Side-chain swaps in a nanobody against a RelE/ParE family toxin

The target was a type II toxin-antitoxin system RelE/ParE family toxin from Xanthomonadales.

Target sequence: MVVRYTDEAKIDLAQIIRFRIEQPLPDPVGFVRSLRQKITHLYAIDHPGRKGRVSGTTEWVLTGLPYIAVFRRDGDELKIFRVLHGARRWPTK

Starting nanobody, numbered sequentially along the chain: EVQLVESGGGLVQPGGSLTLSCAASGFTFSSTNMAWYRQAPGKKRELVAFITDEGGPLYMDSVKGRFTISRDNAKNSVYLQMNSLRAEDTAVYYCAALDIDTFRFSWGQGTLVTVSS

Predicted starting complex, target first:
């Protein structure tokens, strides 16, 4: 299994990681490890999930984090299109 | 050891131009995402421009059309061409490297850009 990121997803991740480093964070290595693990775990999601804004993608909340991943599986590839803060633009309520 | 060395900062009048350079060493530059951030006095460091290892640039809305990020993998360097400079562009500008496999940032020491009459 290979994880691939779009240019937009790379920038989303840069902003997330930068923001967390600026917080008084007791375990910044643990945060980064958790984020990577939760992204990798998206490959195992078998349920169709929430239909994404980009055609052919799924939107899924990264458990325990305030982020939504937009992704697609293509064979042995997990492609990440975006990683968005859940409260940014669209309250689901 | 990762090193990022910025240069090209200085004093410039509004409407002027500057080119910032960042020389990188200690990592595989051609496979690393690069960025320029800036920090104005009393403000948080903010993203200005990002360039992926594949060359895809992204800009903040406030600099779009005025700033251009580019990279030269043969010289292990990233550049920021800043045109039509404004007083609000005054900040210390930092070169940054993001390793997408480890989610690690590395930073340079910064170069000061002052836009003033």
């Amino acid at each position: 299994m290979v994880v691939r990121y779009t240019d937009e997803a790379k920038i989303d991740l840069a902003q997330i990681i930068r923001f967390r480093i600026e917080q008084p964070l007791p375990d910044p290595v643990g945060f980064v490890r958790s984020l990577r693990q939760k992204i990798t775990h998206l490959y195992a999601i078998d349920h169709p999930g929430r239909k994404g804004r980009v055609s052919g993608t799924t939107e899924w909340v990264l458990t325990g984090l305030p982020y939504i991943a937009v992704f697609r599986r293509d064979g042995d590839e997990l492609k990440i299109f975006r990683v968005l803060h859940g409260a940014r633009r669209w309250p689901t309520k | 050891e990762v090193q990022l060395v910025e240069s090209g900062g200085g004093l410039v009048q509004p409407g002027g131009s500057l080119t910032l350079s960042c020389a990188a060493s200690g990592f595989t530059f051609s496979s690393t995402n690069m960025a320029w951030y800036r920090q104005a006095p009393g403000k948080k460091r903010e993203l200005v421009a990002f360039i992926t290892d594949e060359g895809g640039p992204l800009y903040m809305d406030s600099v779009k059309g005025r700033f251009t990020i580019s990279r030269d993998n043969a010289k292990n360097s990233v550049y920021l061409q800043m045109n039509s400079l404004r007083a609000e562009d005054t900040a210390v500008y930092y070169c940054a490297a993001l390793d997408i496999d480890t989610f690690r940032f590395s930073w340079g020491q910064g170069t000061l850009v002052t836009v003033s009459s």

All structures were computed rather than measured, so every effect on binding is a prediction.

1. The binder swap D53->Y, in CDR2, gave a large predicted loss against the starting design, which was the first reference. D53 had formed a salt bridge with target K10, which a neutral tyrosine cannot replace. The variant could not be placed reliably on the target, so the lost charge pair was only an inferred cause.

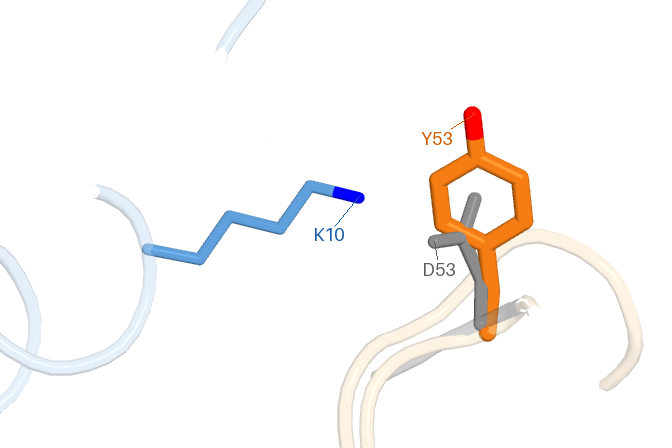
D53->Y near target K10, with the variant overlaid on the reference pose (old side chain gray, new one orange, target residues blue). Here and below, any dashes link polar atoms that lie close in one sampled model; the discussion ignores those that don't recur across predictions.

2. I100->E, in CDR3, was predicted to destabilize the complex greatly. I100 had rested against target Y5, K10 and L13, and no dependable pose emerged with glutamate. A carboxylate probably suited this largely nonpolar contact poorly, at least in the starting arrangement.

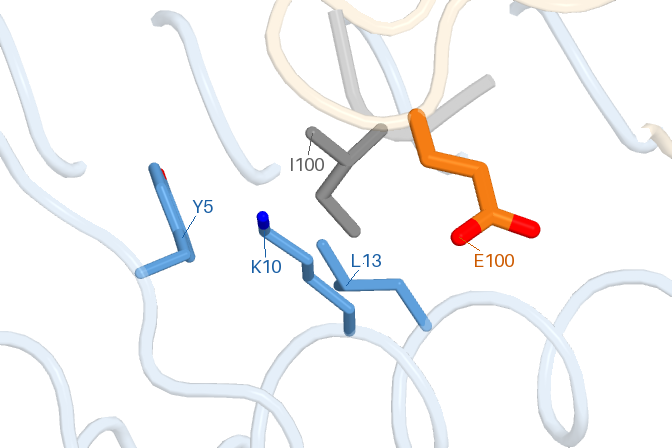
I100->E with target Y5, K10 and L13.

3. F105->N, also in CDR3, brought a large predicted loss. The phenyl ring had covered target A14, I17 and R18. The new binding mode was uncertain, but a small polar amide would plausibly cover this helix face less well.

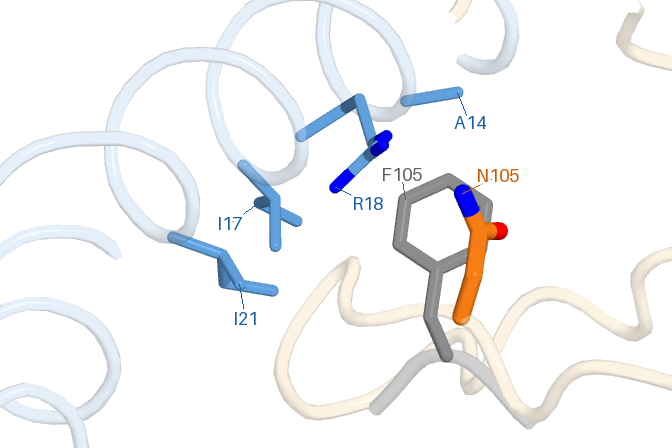
F105->N overlaid on the reference pose, with target A14, I17, R18 and I21.

4. L98->D, in CDR3, was predicted to stabilize the complex, and this design became the reference. Leucine had lain against target A14, whereas aspartate only grazed target I17, and the binder shifted. Binder Y37 moved from target R18 to I21, while binder L47 gained contact with target R18 and a backbone hydrogen bond to target E22. Binder R45 also left target R18, separating two positive charges. The gain may have come more from this rearrangement than from any contact of the aspartate itself.

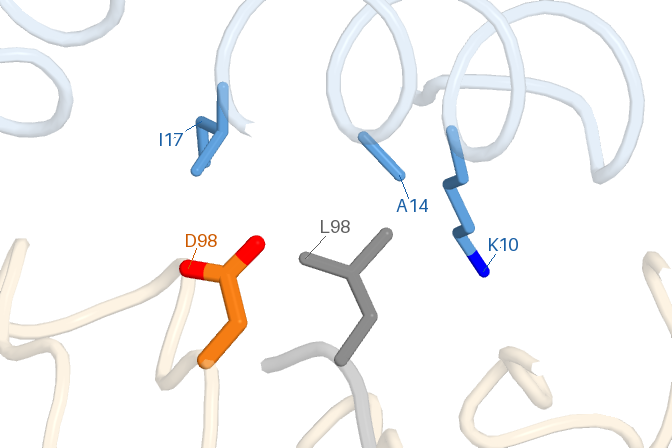
L98->D with target K10, A14 and I17.

5. G56->A, in CDR2, produced a predicted gain and was carried forward with D98 in the new reference. Glycine had scarcely reached target D7 and I11, but the added methyl group packed against D7. Binder D98 now formed a salt bridge with target R36, and binder F50 and I100 picked up target K10 and Y5, respectively, although binder F105 lost target I21. Filling a small gap may have helped seat both loops.

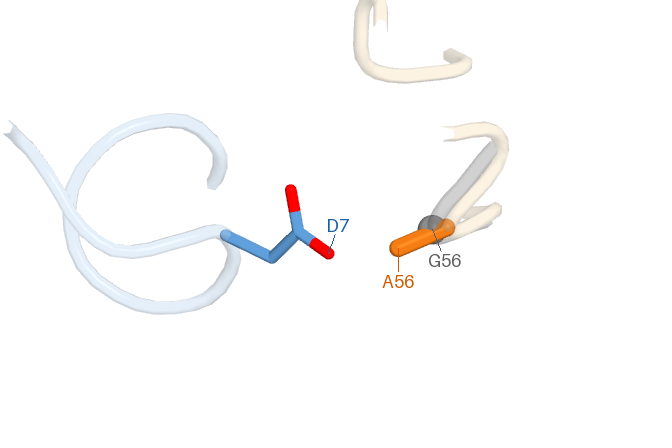
G56->A beside target D7.

6. Combining D53->Y, E54->Y, A56->N and D98->Q led to a large predicted loss. The swaps removed the charges that had paired with target K10 and R36, and enlarged the side chain resting on target D7. Any relief of the repulsion between binder E54 and that aspartate evidently fell short. No reliable pose was obtained, and the four effects could not be separated.

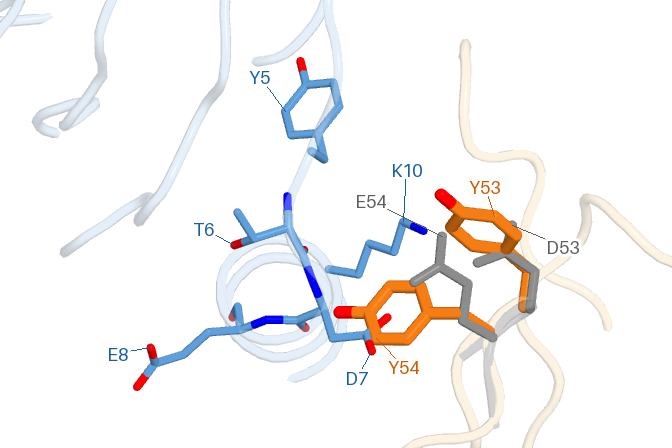
D53->Y and E54->Y overlaid on the reference pose, with target Y5, T6, D7, E8 and K10.

7. The reversal D98->L was predicted to destabilize the complex strongly. Leucine returned to target A14, and the salt bridge with target R36 disappeared. Binder Y37 slid back from target I21 to R18, and binder K44 and M60 lost target Q23 and R18, respectively. New packing of binder F103 against target L13 and I17 did not compensate. In this background, aspartate appeared to support both a charge pair and the placement of the framework.

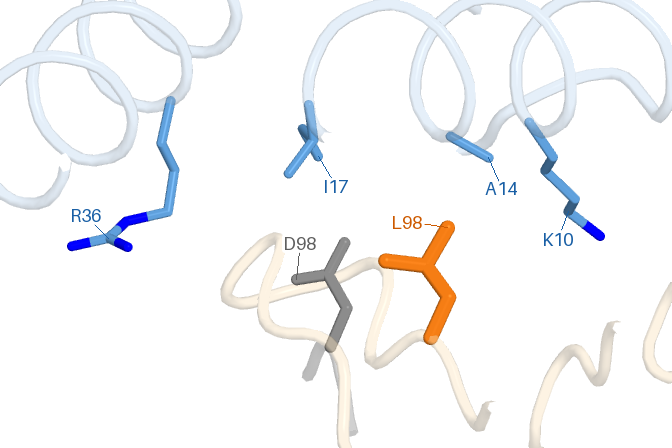
D98->L with target K10, A14, I17 and R36.

8. I100->M left predicted stability essentially unchanged and was not retained. Methionine kept the isoleucine's contacts with target Y5, K10 and R36 and added a backbone hydrogen bond to R36. A flexible nonpolar chain seemed to serve as well as a branched one.

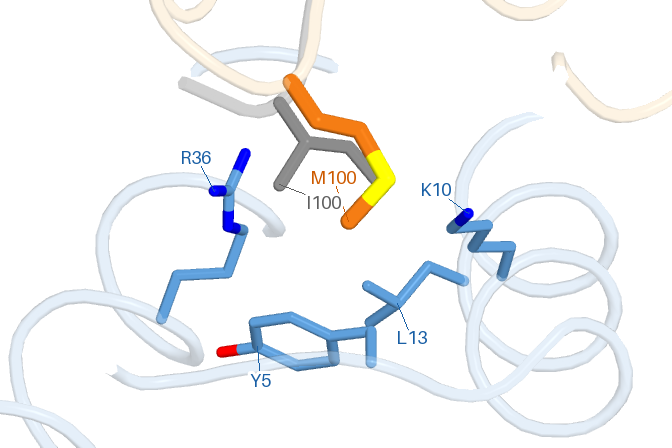
I100->M with target Y5, K10, L13 and R36.

9. D53->G caused a large predicted loss. Aspartate had paired with target K10 despite lying near the negatively charged target D7, whereas glycine made no consistent contact. Binder K44 and W107 also lost target Q23 and I21, respectively. Since both a bulky and a minimal replacement fared badly, the charge at position 53 probably mattered more than its size.

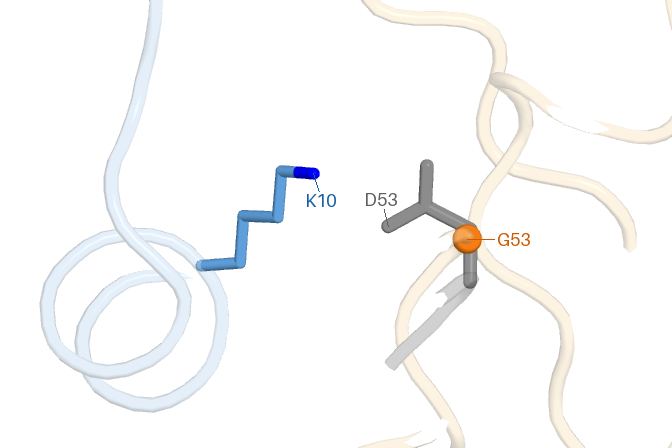
D53->G beside target K10.

10. Together, P57->L, L58->I, D98->S and F105->W were predicted to destabilize the complex severely. In the reference, P57 had skimmed target I11, L58 had met target I11 and Q15, D98 had paired with target R36, and F105 had lain on target I17 and V29. The variant had no trustworthy pose, so the loss could not be traced to any one swap.

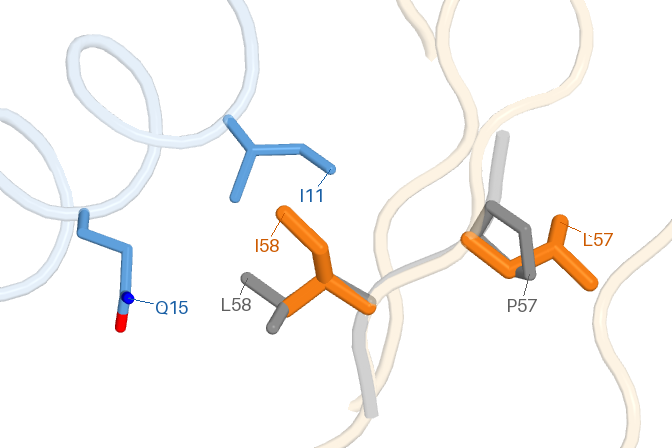
L58->I and P57->L overlaid on the reference pose, with target I11 and Q15.

11. L58->M, in CDR2, was predicted to be about neutral, and the reference kept leucine. Both side chains packed against target I11 and Q15, suggesting that methionine had the reach to span these neighboring turns of the helix.

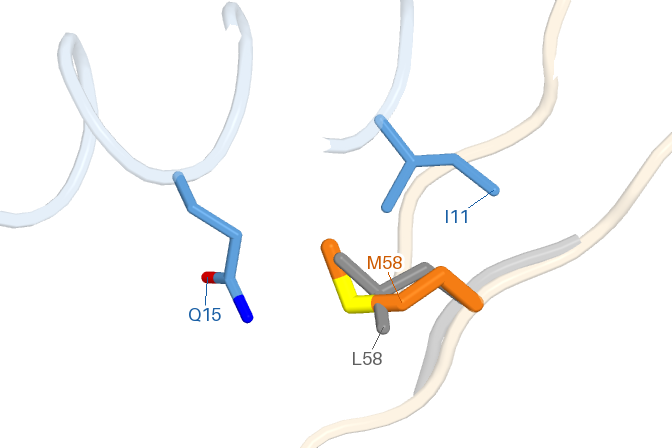
L58->M with target I11 and Q15.

12. I100->D made little predicted difference and was not adopted. Packing against target Y5, K10 and R36 gave way to a salt bridge with R36, and binder K44 lost target Q23. The charge pair may have offset the lost packing. The contrast with glutamate in design 2 could reflect the shorter side chain or the shifted pose, in which position 100 already touched target R36.

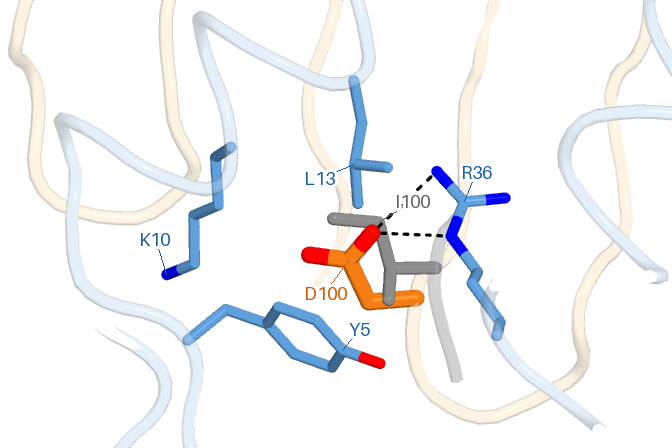
I100->D with target Y5, K10, L13 and R36.

13. The set N33->L, A56->L, D98->L and I100->W gave a large predicted loss. It enlarged the residues resting on target D7 and Y5, removed the charge paired with target R36, and altered a CDR1 residue that had only brushed target K10. Crowding was possible, but there was no credible pose to show it, and D98->L alone had already been costly.

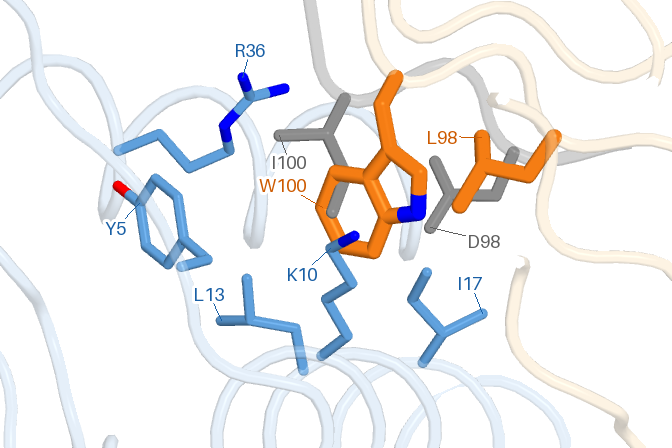
I100->W and D98->L with target Y5, K10, L13, I17 and R36.

14. F103->S, in CDR3, yielded neither a clear predicted gain nor a loss, and the reference stood. Phenylalanine had contacted target R33, R36 and Q37, with a backbone hydrogen bond to R33. Serine hardly reached R33, and the binder adopted a different pose. The contacts did not explain why losing the ring cost so little.

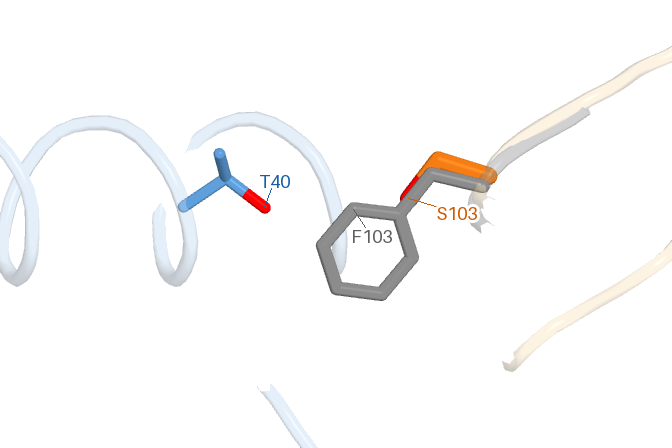
F103->S near target T40, with the earlier binder overlaid on the new pose.

15. L58->I on its own was predicted to destabilize the complex sharply. Isoleucine kept target I11 but lost Q15, and binder K44, M60 and I100 lost target Q23, R18 and Y5, respectively. Branching next to the backbone probably reduced the side chain's reach and disturbed the wider fit.

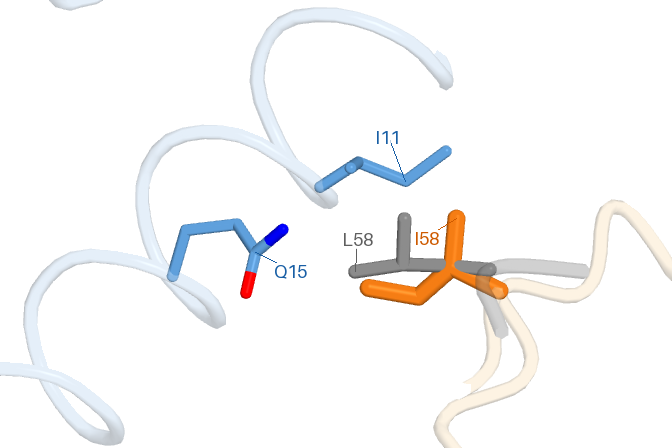
L58->I with target I11 and Q15.

16. L58->H resulted in a predicted loss, though a smaller one than with isoleucine. Histidine still packed against target I11 but met Q15 through a hydrogen bond instead, and binder I100 lost target Y5. Across the variants at position 58, nonpolar packing against both target I11 and Q15 appeared preferable to a polar link.

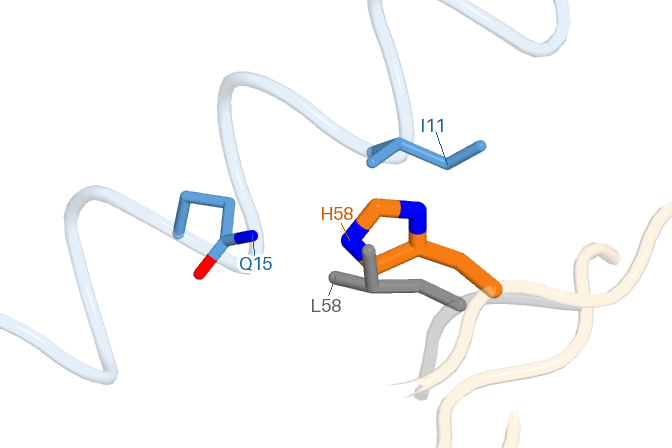
L58->H with target I11 and Q15.

17. E54->G, D98->L, F103->I and F105->L were jointly predicted to stabilize the complex, making this design the reference. Glycine removed a negative charge near target D7. L98 gave up the salt bridge with target R36 and joined L105 against target I17. I103 contacted target I17, V32, L35 and R36, where phenylalanine had lain on R33, R36 and Q37. Binder I100 gained target L13, while binder K44 lost target Q23. Reduced repulsion and an aliphatic cluster around target I17 could explain why leucine at 98 was now accommodated, but no single swap could be credited.

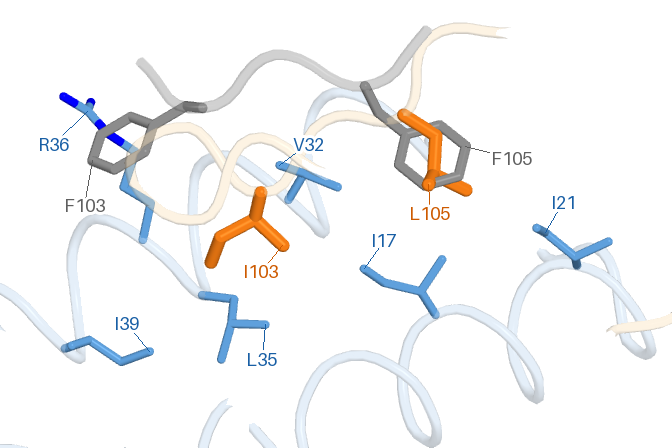
F103->I and F105->L with target I17, I21, V32, L35, R36 and I39, with the earlier binder overlaid on the new pose.

Design 17 was the best overall, with a confidently modelled interface and a large predicted gain over the start. It differed from the start by E54->G, G56->A, F103->I and F105->L, position 98 having returned to leucine.

Final sequence: EVQLVESGGGLVQPGGSLTLSCAASGFTFSSTNMAWYRQAPGKKRELVAFITDGGAPLYMDSVKGRFTISRDNAKNSVYLQMNSLRAEDTAVYYCAALDIDTIRLSWGQGTLVTVSS

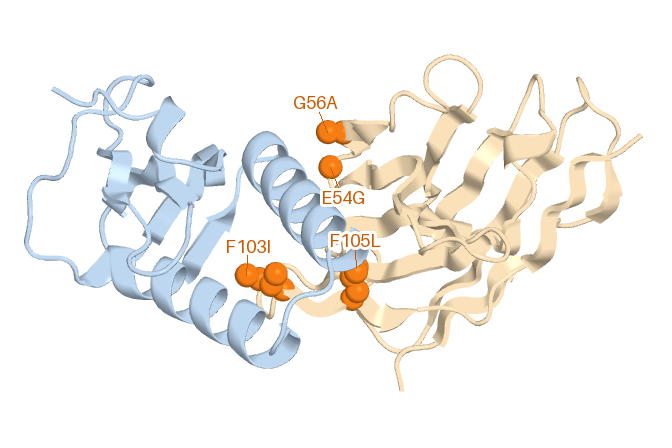
The whole final complex, with the target pale blue, the binder pale orange and side chains that differ from the start as orange spheres.

Against this target, the predictions favored a CDR2 with aspartate at 53 to pair with target K10, alanine at 56 against target D7, and leucine or methionine at 58 to span target I11 and Q15. The best design also lacked the acid at binder position 54, although that swap was never tested alone. Binder F50 and T52 lay along the same helix, and framework residues covered target R18, I21 and E22, but none of these binder positions was varied.

In CDR3, the predictions favored aliphatic side chains at 98, 103 and 105 gathered around target I17, with isoleucine at 100 against target Y5, K10 and L13. Preferences here depended on the background: aspartate outperformed leucine at 98 while binder E54, F103 and F105 were present, and methionine or aspartate was tolerated at 100 alongside D98. The predictions argued against removing the charge at 53, placing isoleucine or histidine at 58 and, at least in the starting design, introducing glutamate at 100 or asparagine at 105.